# Shaping a minibinder for ClpS

The target is the ATP-dependent Clp protease adapter protein ClpS, from Actinomycetota.

Target sequence: MRKVPMLEEQVETIPAASEFASQIWATVVWNDPINLMDYVQAVFQRHFGFSQARAHELMLQVHLTGRALVSKGPKERMEADVLAMHGYGLRSTLEPVTEVGE

Starting binder: PPPLSPVERRVARGLYRQLRAMIRADPGSRASILSIVRRLFREYGAEKPGLGFILRLFEADDDDDDQ

The predicted pose of the binder on its target:
């Protein structure tokens, strides 16, 4: 992540003038046949603070479609969420969000 | 939609049974669960044709339950 060899290059380089707006990232949780649905729902409630209904909806999306975006925001926060999901034993990855219309 | 492979059909039936068990444990959740499955089918049905199969299983099971 950090460009150690070029310390001067580590300053806030604005990526091409066209990239002035922040890139939004997502934490994705993937279906895993080992994890119980009730456990996945409980993780979503506890870590993200979702209501029971929202956590249930996201758990069903993971189970029925294979994946769900459970969080969006700045890259560093989503990296932390991915690590937290790994700590709970869930399969999780980071991916950029493609904005439409905004 | 493309027909399900034998494996896809087996997986969809398993998912259906799990959803039925959830509804049996909490009957008040039926409407919300089906609403979620229908929304996921509209959004992901081309990629996940098993969702449509699951919805048809619920329709057929409701007919059986009316007996």
């Amino acid at each position: 992540m950090r460009k150690v060899p070029m310390l001067e290059e580590q300053v806030e380089t604005i990526p091409a003038a066209s990239e002035f707006a922040s890139q939004i990232w997502a934490t994705v949780v993937w279906n895993d046949p080992i994890n119980l649905m009730d456990y996945v729902q409980a993780v979503f409630q506890r870590h993200f603070g979702f209501s029971q209904a929202r956590a249930h909806e996201l758990m069903l999306q993971v189970h029925l479609t294979g994946r769900a975006l459970v969080s969006k925001g700045p890259k560093e926060r989503m990296e932390a969420d991915v690590l937290a999901m790994h700590g709970y034993g869930l399969r999780s990855t980071l991916e950029p969000v493609t904005e439409v219309g905004e | 939609p493309p027909p399900l492979s034998p494996v896809e059909r087996r997986v969809a039936r398993g998912l259906y049974r799990q959803l039925r068990a959830m509804i049996r444990a909490d009957p008040g959740s039926r409407a919300s669960i089906l609403s979620i499955v229908r929304r996921l089918f509209r959004e992901y049905g081309a990629e996940k044709p098993g969702l449509g199969f699951i919805l048809r299983l619920f329709e057929a099971d409701d007919d059986d339950d009316d007996q």

Every structure and every effect on binding described here comes from computation, not from measurement.

## Around the target's His63, Leu64 and Thr65

Q: What does replacing isoleucine 54 with leucine, in the binder's third helix, do?

A: It is predicted to be very harmful. Ile54 only grazes the target's Leu64, yet with leucine the binder cannot be placed reliably. So faint a contact does not explain the loss; isoleucine's shape may matter within the binder's own fold.

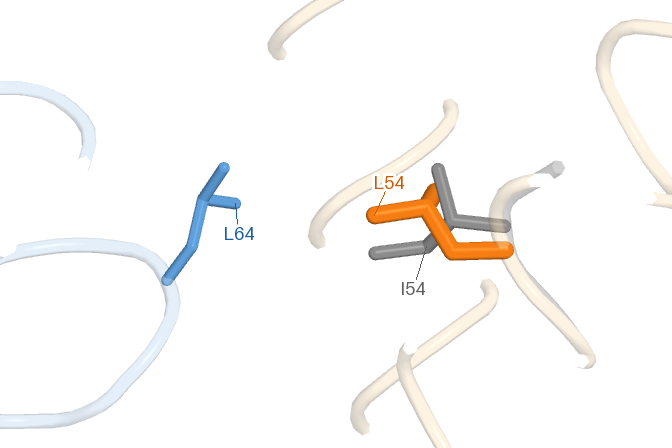
Isoleucine 54 to leucine near the target's Leu64, with the old side chain gray, the new one orange and target residues blue. Dashes in these pictures mark polar contacts in a single prediction; a bond that most other predictions lack is treated as absent in the text.

Q: How do leucine 15 to methionine and leucine 19 to arginine, both in the first helix, fare together?

A: They bring a large predicted loss. Both leucines rest against the target's Leu64, and Leu15 also meets its His63; the variant has no dependable binding position. Charged arginine seems a poor partner for a greasy leucine, but the trial cannot separate the two replacements.

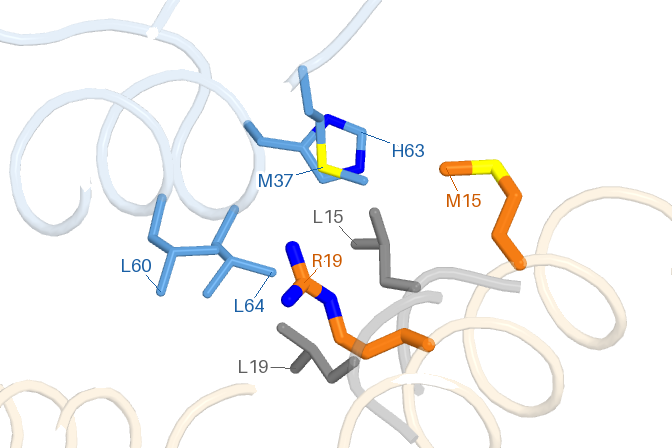
Leucine 15 to methionine and leucine 19 to arginine, overlaid on the earlier pose, with the target's Met37, Leu60, His63 and Leu64.

Q: What follows from tyrosine 44 to phenylalanine, in the second helix?

A: A predicted gain, and Phe44 enters the running best. Tyr44 lies against the target's Gln61 and Thr65 and hydrogen-bonds to Gln61. Phenylalanine gives up that bond but still covers both residues. The ring seems to be what counts, and the hydroxyl may cost more to shield from water than its bond repays.

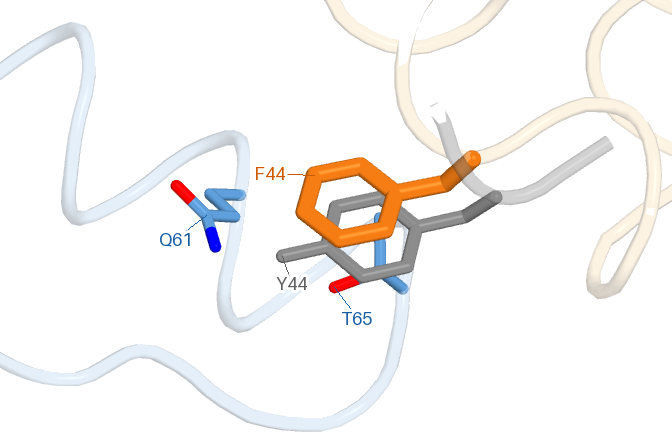
Tyrosine 44 to phenylalanine beside the target's Gln61 and Thr65.

Q: What about glutamine 18 to isoleucine, in the first helix, with isoleucine 33 to leucine, in the second?

A: The pair is predicted to be very harmful. Gln18 hydrogen-bonds to the target's His63, while Ile33 just brushes the target's His56 and Leu60. Afterward, the binder's placement is uncertain. Isoleucine's side chain cannot make that hydrogen bond, though either replacement could be responsible.

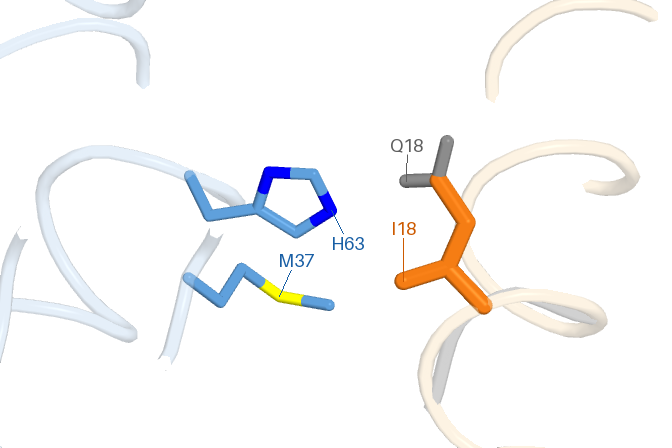
Glutamine 18 to isoleucine, overlaid on the earlier pose, with the target's Met37 and His63.

Q: How does the binder take leucine 15 to asparagine?

A: This is predicted to be harmless, with no real gain, so the running best stands. Asn15 keeps leucine's contact with the target's Leu64 and exchanges nonpolar contact with His63 for a hydrogen bond. The trade appears roughly even.

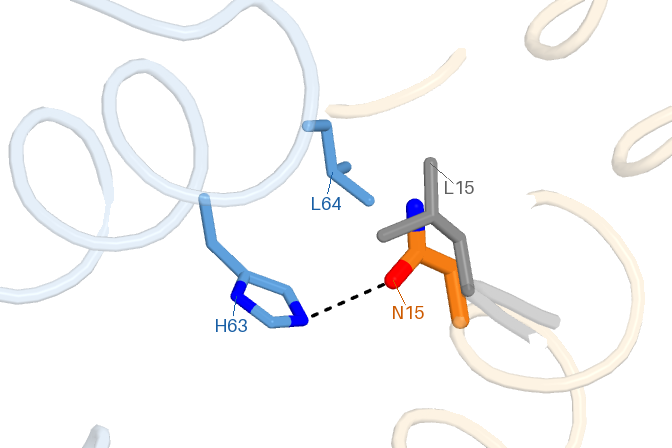
Leucine 15 to asparagine beside the target's His63 and Leu64.

Q: And leucine 15 to asparagine together with lysine 48 to asparagine, in the loop after the second helix?

A: This is predicted to be helpful, and both are carried forward. Asn15 behaves as before. Asn48 stays against the target's Thr65 but loses lysine's hydrogen bond to that residue's backbone, while the binder's Gln18 gains contact with the target's Met37. Since Asn15 alone changes little, the benefit seems to need Asn48, whose shorter side chain may let the binder settle more closely.

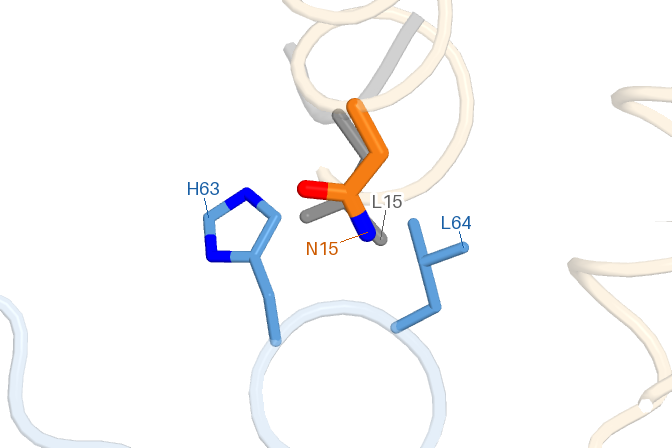
Leucine 15 to asparagine, with the target's His63 and Leu64.

## The first helix and its neighbors

Q: What comes of glutamine 18 to serine plus isoleucine 36 to valine, in the second helix?

A: A predicted loss. Ser18 touches the target's His63 but lacks glutamine's hydrogen bond to it and no longer reaches the target's Met37. Val36, like isoleucine, sits against the target's Glu57 and Leu60. The contacts point toward position 18, although this trial alone cannot settle it.

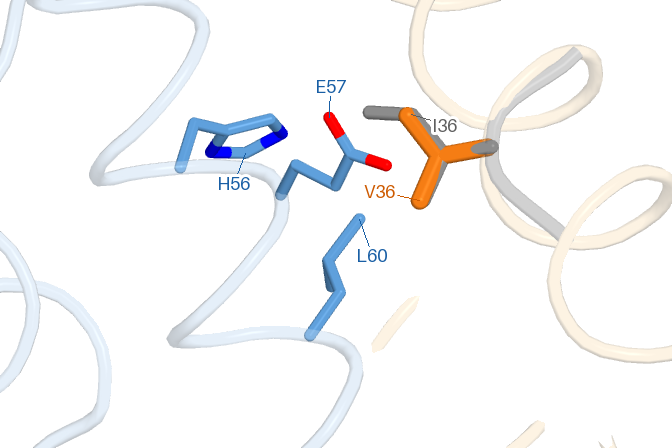
Isoleucine 36 to valine near the target's His56, Glu57 and Leu60.

Q: What does glutamine 18 to serine do by itself?

A: It too is predicted to be harmful. Where glutamine reaches the target's Met37 and bonds to His63, serine only skims His63. In this setting it appears too short, and the previous loss needs no contribution from Val36.

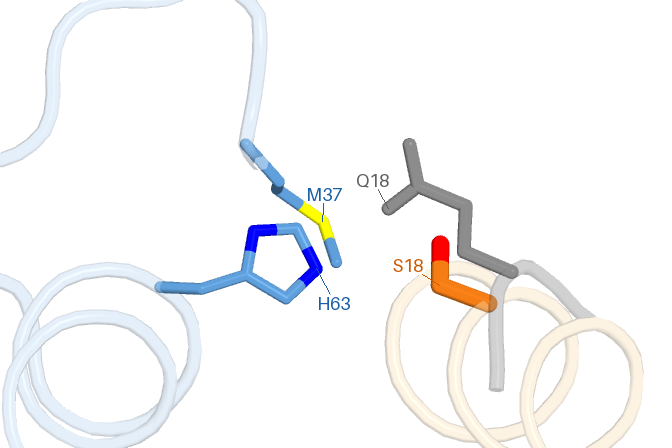
Glutamine 18 to serine, with the target's Met37 and His63.

Q: How about glutamine 18 to methionine with leucine 19 to lysine?

A: The predicted loss is large, and no reliable complex emerges. Methionine is poorly suited to replace Gln18's hydrogen bond to the target's His63, and lysine brings a charge to where Leu19 meets the target's Leu64. Either could unsettle this patch.

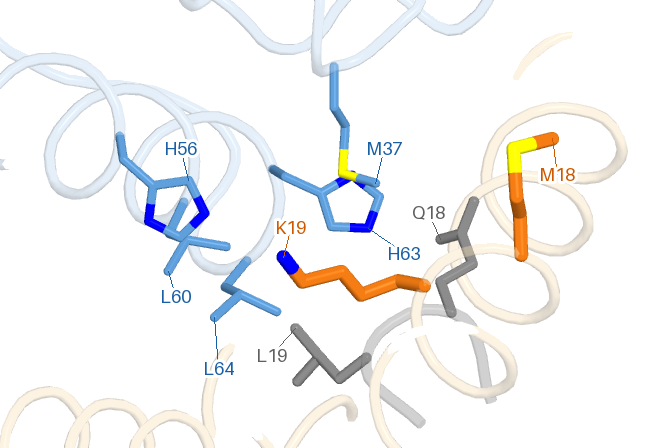
Glutamine 18 to methionine and leucine 19 to lysine, with the target's Met37, His56, Leu60, His63 and Leu64.

Q: What is the effect of valine 11 to lysine, earlier in the first helix?

A: The replacement is predicted to be harmless but no improvement, and it is not kept. Neither side chain makes lasting contact with the target, which probably explains why a charge is tolerated here.

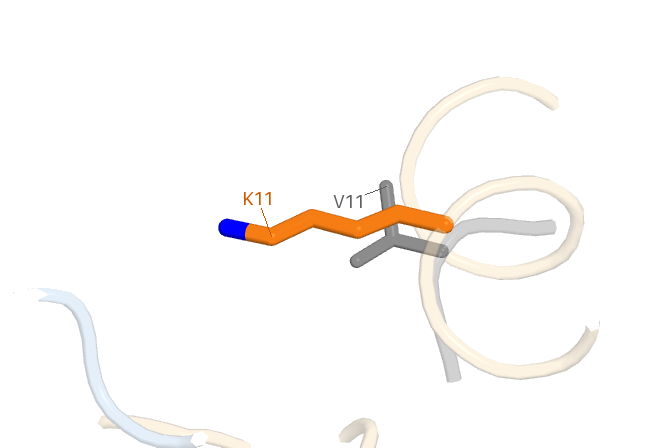
Valine 11 to lysine, with no target residue near enough to be drawn.

Q: Where do glutamine 18 to aspartate and leucine 51 to glycine, in the third helix, lead?

A: To a large predicted loss, with the binder's position left unresolved. Aspartate is shorter than the glutamine that spans the target's Met37 and His63, and is charged. Glycine removes the side chain that Leu51 sets against the target's Leu64, and tends to loosen helices. The blame cannot be divided.

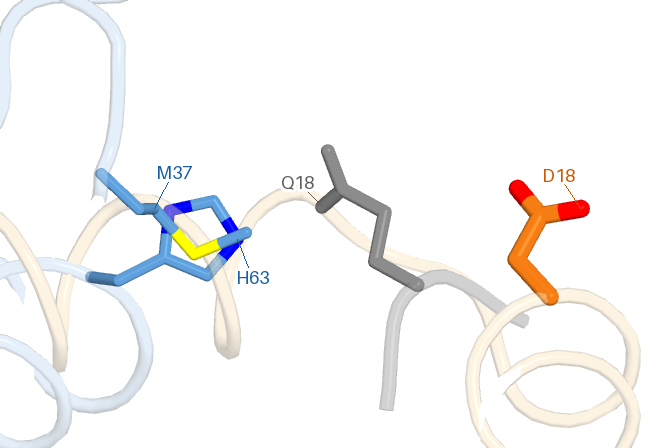
Glutamine 18 to aspartate, overlaid on the earlier pose, with the target's Met37 and His63.

Q: What happens with leucine 19 to methionine?

A: It is predicted to be very harmful. Met19 keeps contact with the target's Leu64 and adds Leu60, which the binder's Leu40 now also touches. However, the binder's Met22 loses Leu60, and its Gln18 loses the hydrogen bond to His63. The longer side chain seems to displace its neighbors, so being nonpolar is not enough here.

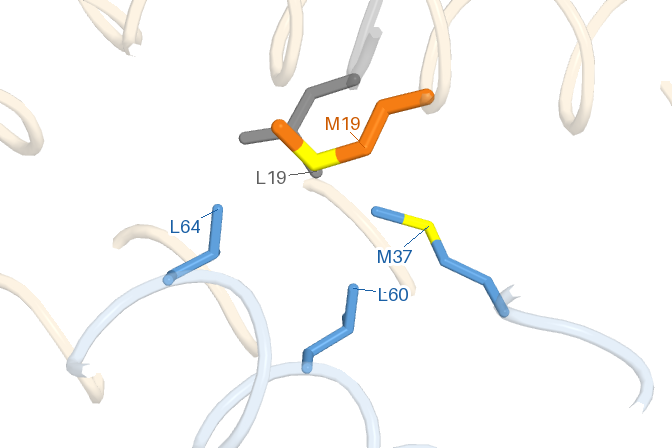
Leucine 19 to methionine among the target's Met37, Leu60 and Leu64.

Q: What of glutamine 18 to serine combined with aspartate 62 to proline, in the loop near the binder's end?

A: The combination gives a predicted gain, and both join the running best. Ser18 gives up the target's Met37 but now both nestles against His63 and hydrogen-bonds to it. Position 62 has no persistent target contact before or after. Since serine alone is a predicted loss, Pro62 evidently matters in this pairing. It might stiffen the tail, but the contacts do not show how it acts.

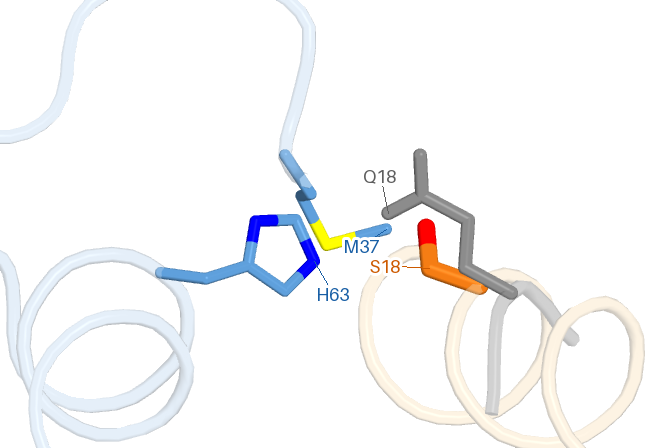
Glutamine 18 to serine, shown with the target's Met37 and His63.

## Along the target's helix from Arg54 to Thr65

Q: How do isoleucine 36 to lysine and arginine 39 to glycine, both in the second helix, turn out?

A: They are predicted to be very harmful. Ile36 lies against the target's Glu57 and Leu60, and Arg39 forms a salt bridge with Glu57. The variant docks differently, with Lys36 against the target's Tyr39 and Gly89, and Gly39 making no stable contact. Losing a nonpolar anchor and a charge pair together plausibly dislodges the helix.

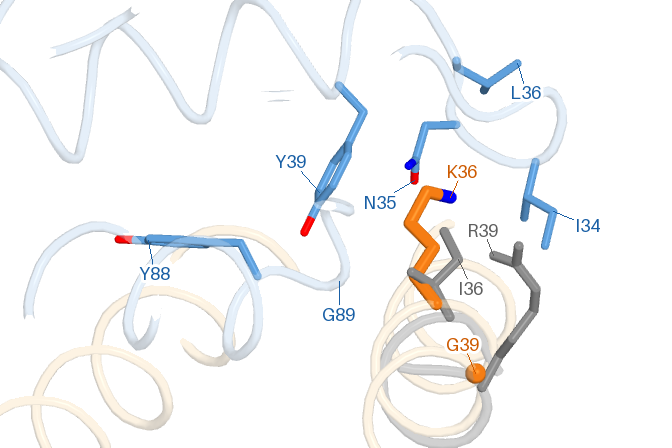
Isoleucine 36 to lysine and arginine 39 to glycine, with the old binder overlaid on the new pose, near the target's Leu36, Tyr39, Tyr88 and Gly89.

Q: What results from methionine 22 to phenylalanine, in the first helix, with isoleucine 54 to valine?

A: A large predicted loss, with no trustworthy docking arrangement. Flexible Met22 fits against the target's Met37 and Leu60, where a rigid ring may be too bulky. But Ile54, at the fringe of the target's Leu64, has already proved sensitive, so valine could equally be the cause.

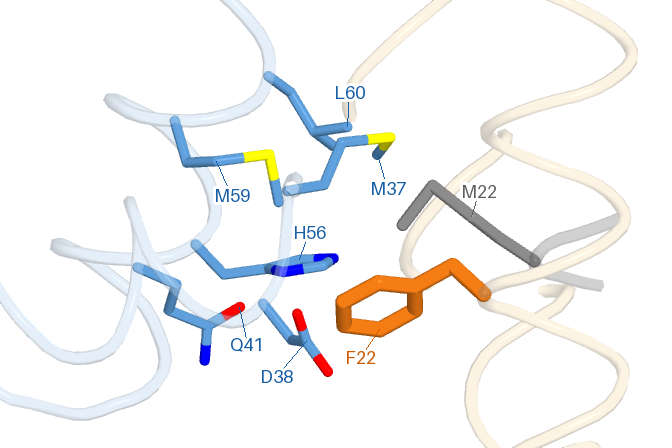
Methionine 22 to phenylalanine, with target residues including Met37, His56, Met59 and Leu60.

Q: How does arginine 39 to histidine play out?

A: This replacement is predicted to be very harmful. Shorter and mostly uncharged, histidine scarcely reaches the target's Glu57, and the salt bridge disappears. That pairing apparently outweighs any repulsion between Arg39 and the target's nearby Arg54.

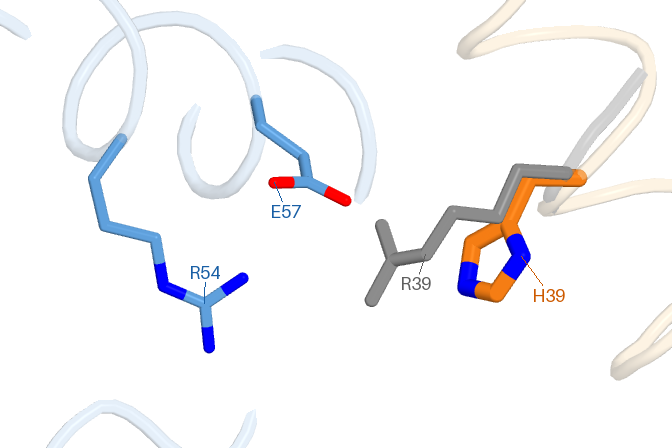
Arginine 39 to histidine beside the target's Arg54 and Glu57.

Q: What does phenylalanine 44 to tyrosine do in the present design?

A: It causes a large predicted loss. Phe44 covers the target's Gln61 and Thr65, whereas Tyr44 keeps only Thr65 and does not recover its original hydrogen bond. The binder's Ser18 also loses its snug fit against the target's His63. As before, the site seems to prefer the ring without a hydroxyl.

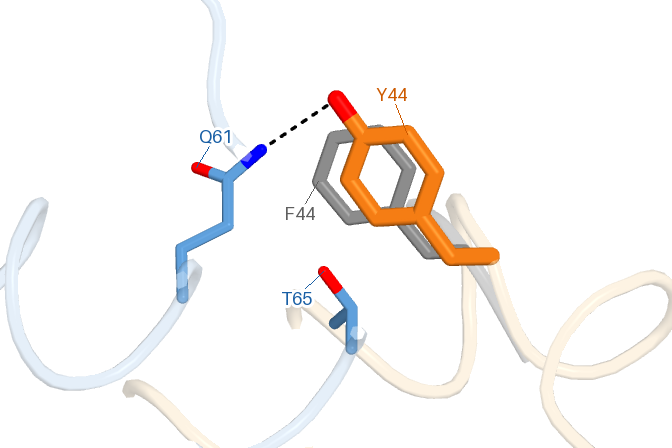
Phenylalanine 44 to tyrosine beside the target's Gln61 and Thr65.

## What ClpS asks of a binder

The best design overall carries leucine 15 to asparagine, glutamine 18 to serine, tyrosine 44 to phenylalanine, lysine 48 to asparagine and aspartate 62 to proline. It shows a large predicted gain over the start, with a confidently modelled interface.

Final binder: PPPLSPVERRVARGNYRSLRAMIRADPGSRASILSIVRRLFREFGAENPGLGFILRLFEADPDDDDQ

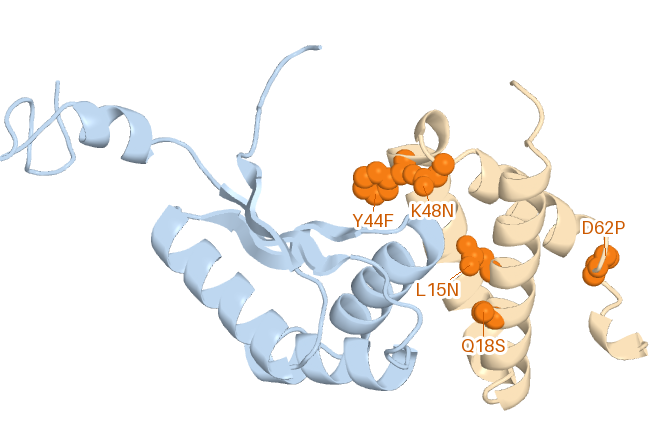
The whole final complex, with the target pale blue, the binder pale orange and side chains that differ from the start as orange spheres.

The predictions favor well-fitted nonpolar cover for the target's Met37, Leu60 and Leu64. In the binder, Leu19 and Leu51 meet Leu64, Met22 meets Met37 and Leu60, and Ile36 meets Leu60 and Glu57. Of these, only Leu19 is tested alone, and even methionine is disfavored there. Position 15, also against Leu64, accepts leucine or asparagine.

On the target's polar residues, the predictions favor arginine at binder position 39 to pair with Glu57, phenylalanine at 44 over Gln61 and Thr65 with Leu40 also against Gln61, and asparagine at 48 against Thr65. Position 18 does best when it hydrogen-bonds to His63, through glutamine or, in the company of Pro62, serine.

The predictions argue against a hydroxyl on the ring at binder position 44, giving up the salt bridge at 39, and leucine in place of Ile54. Charges at 19 or 36, a ring at 22 and glycine at 51 are also suspect, though each appears only alongside another replacement.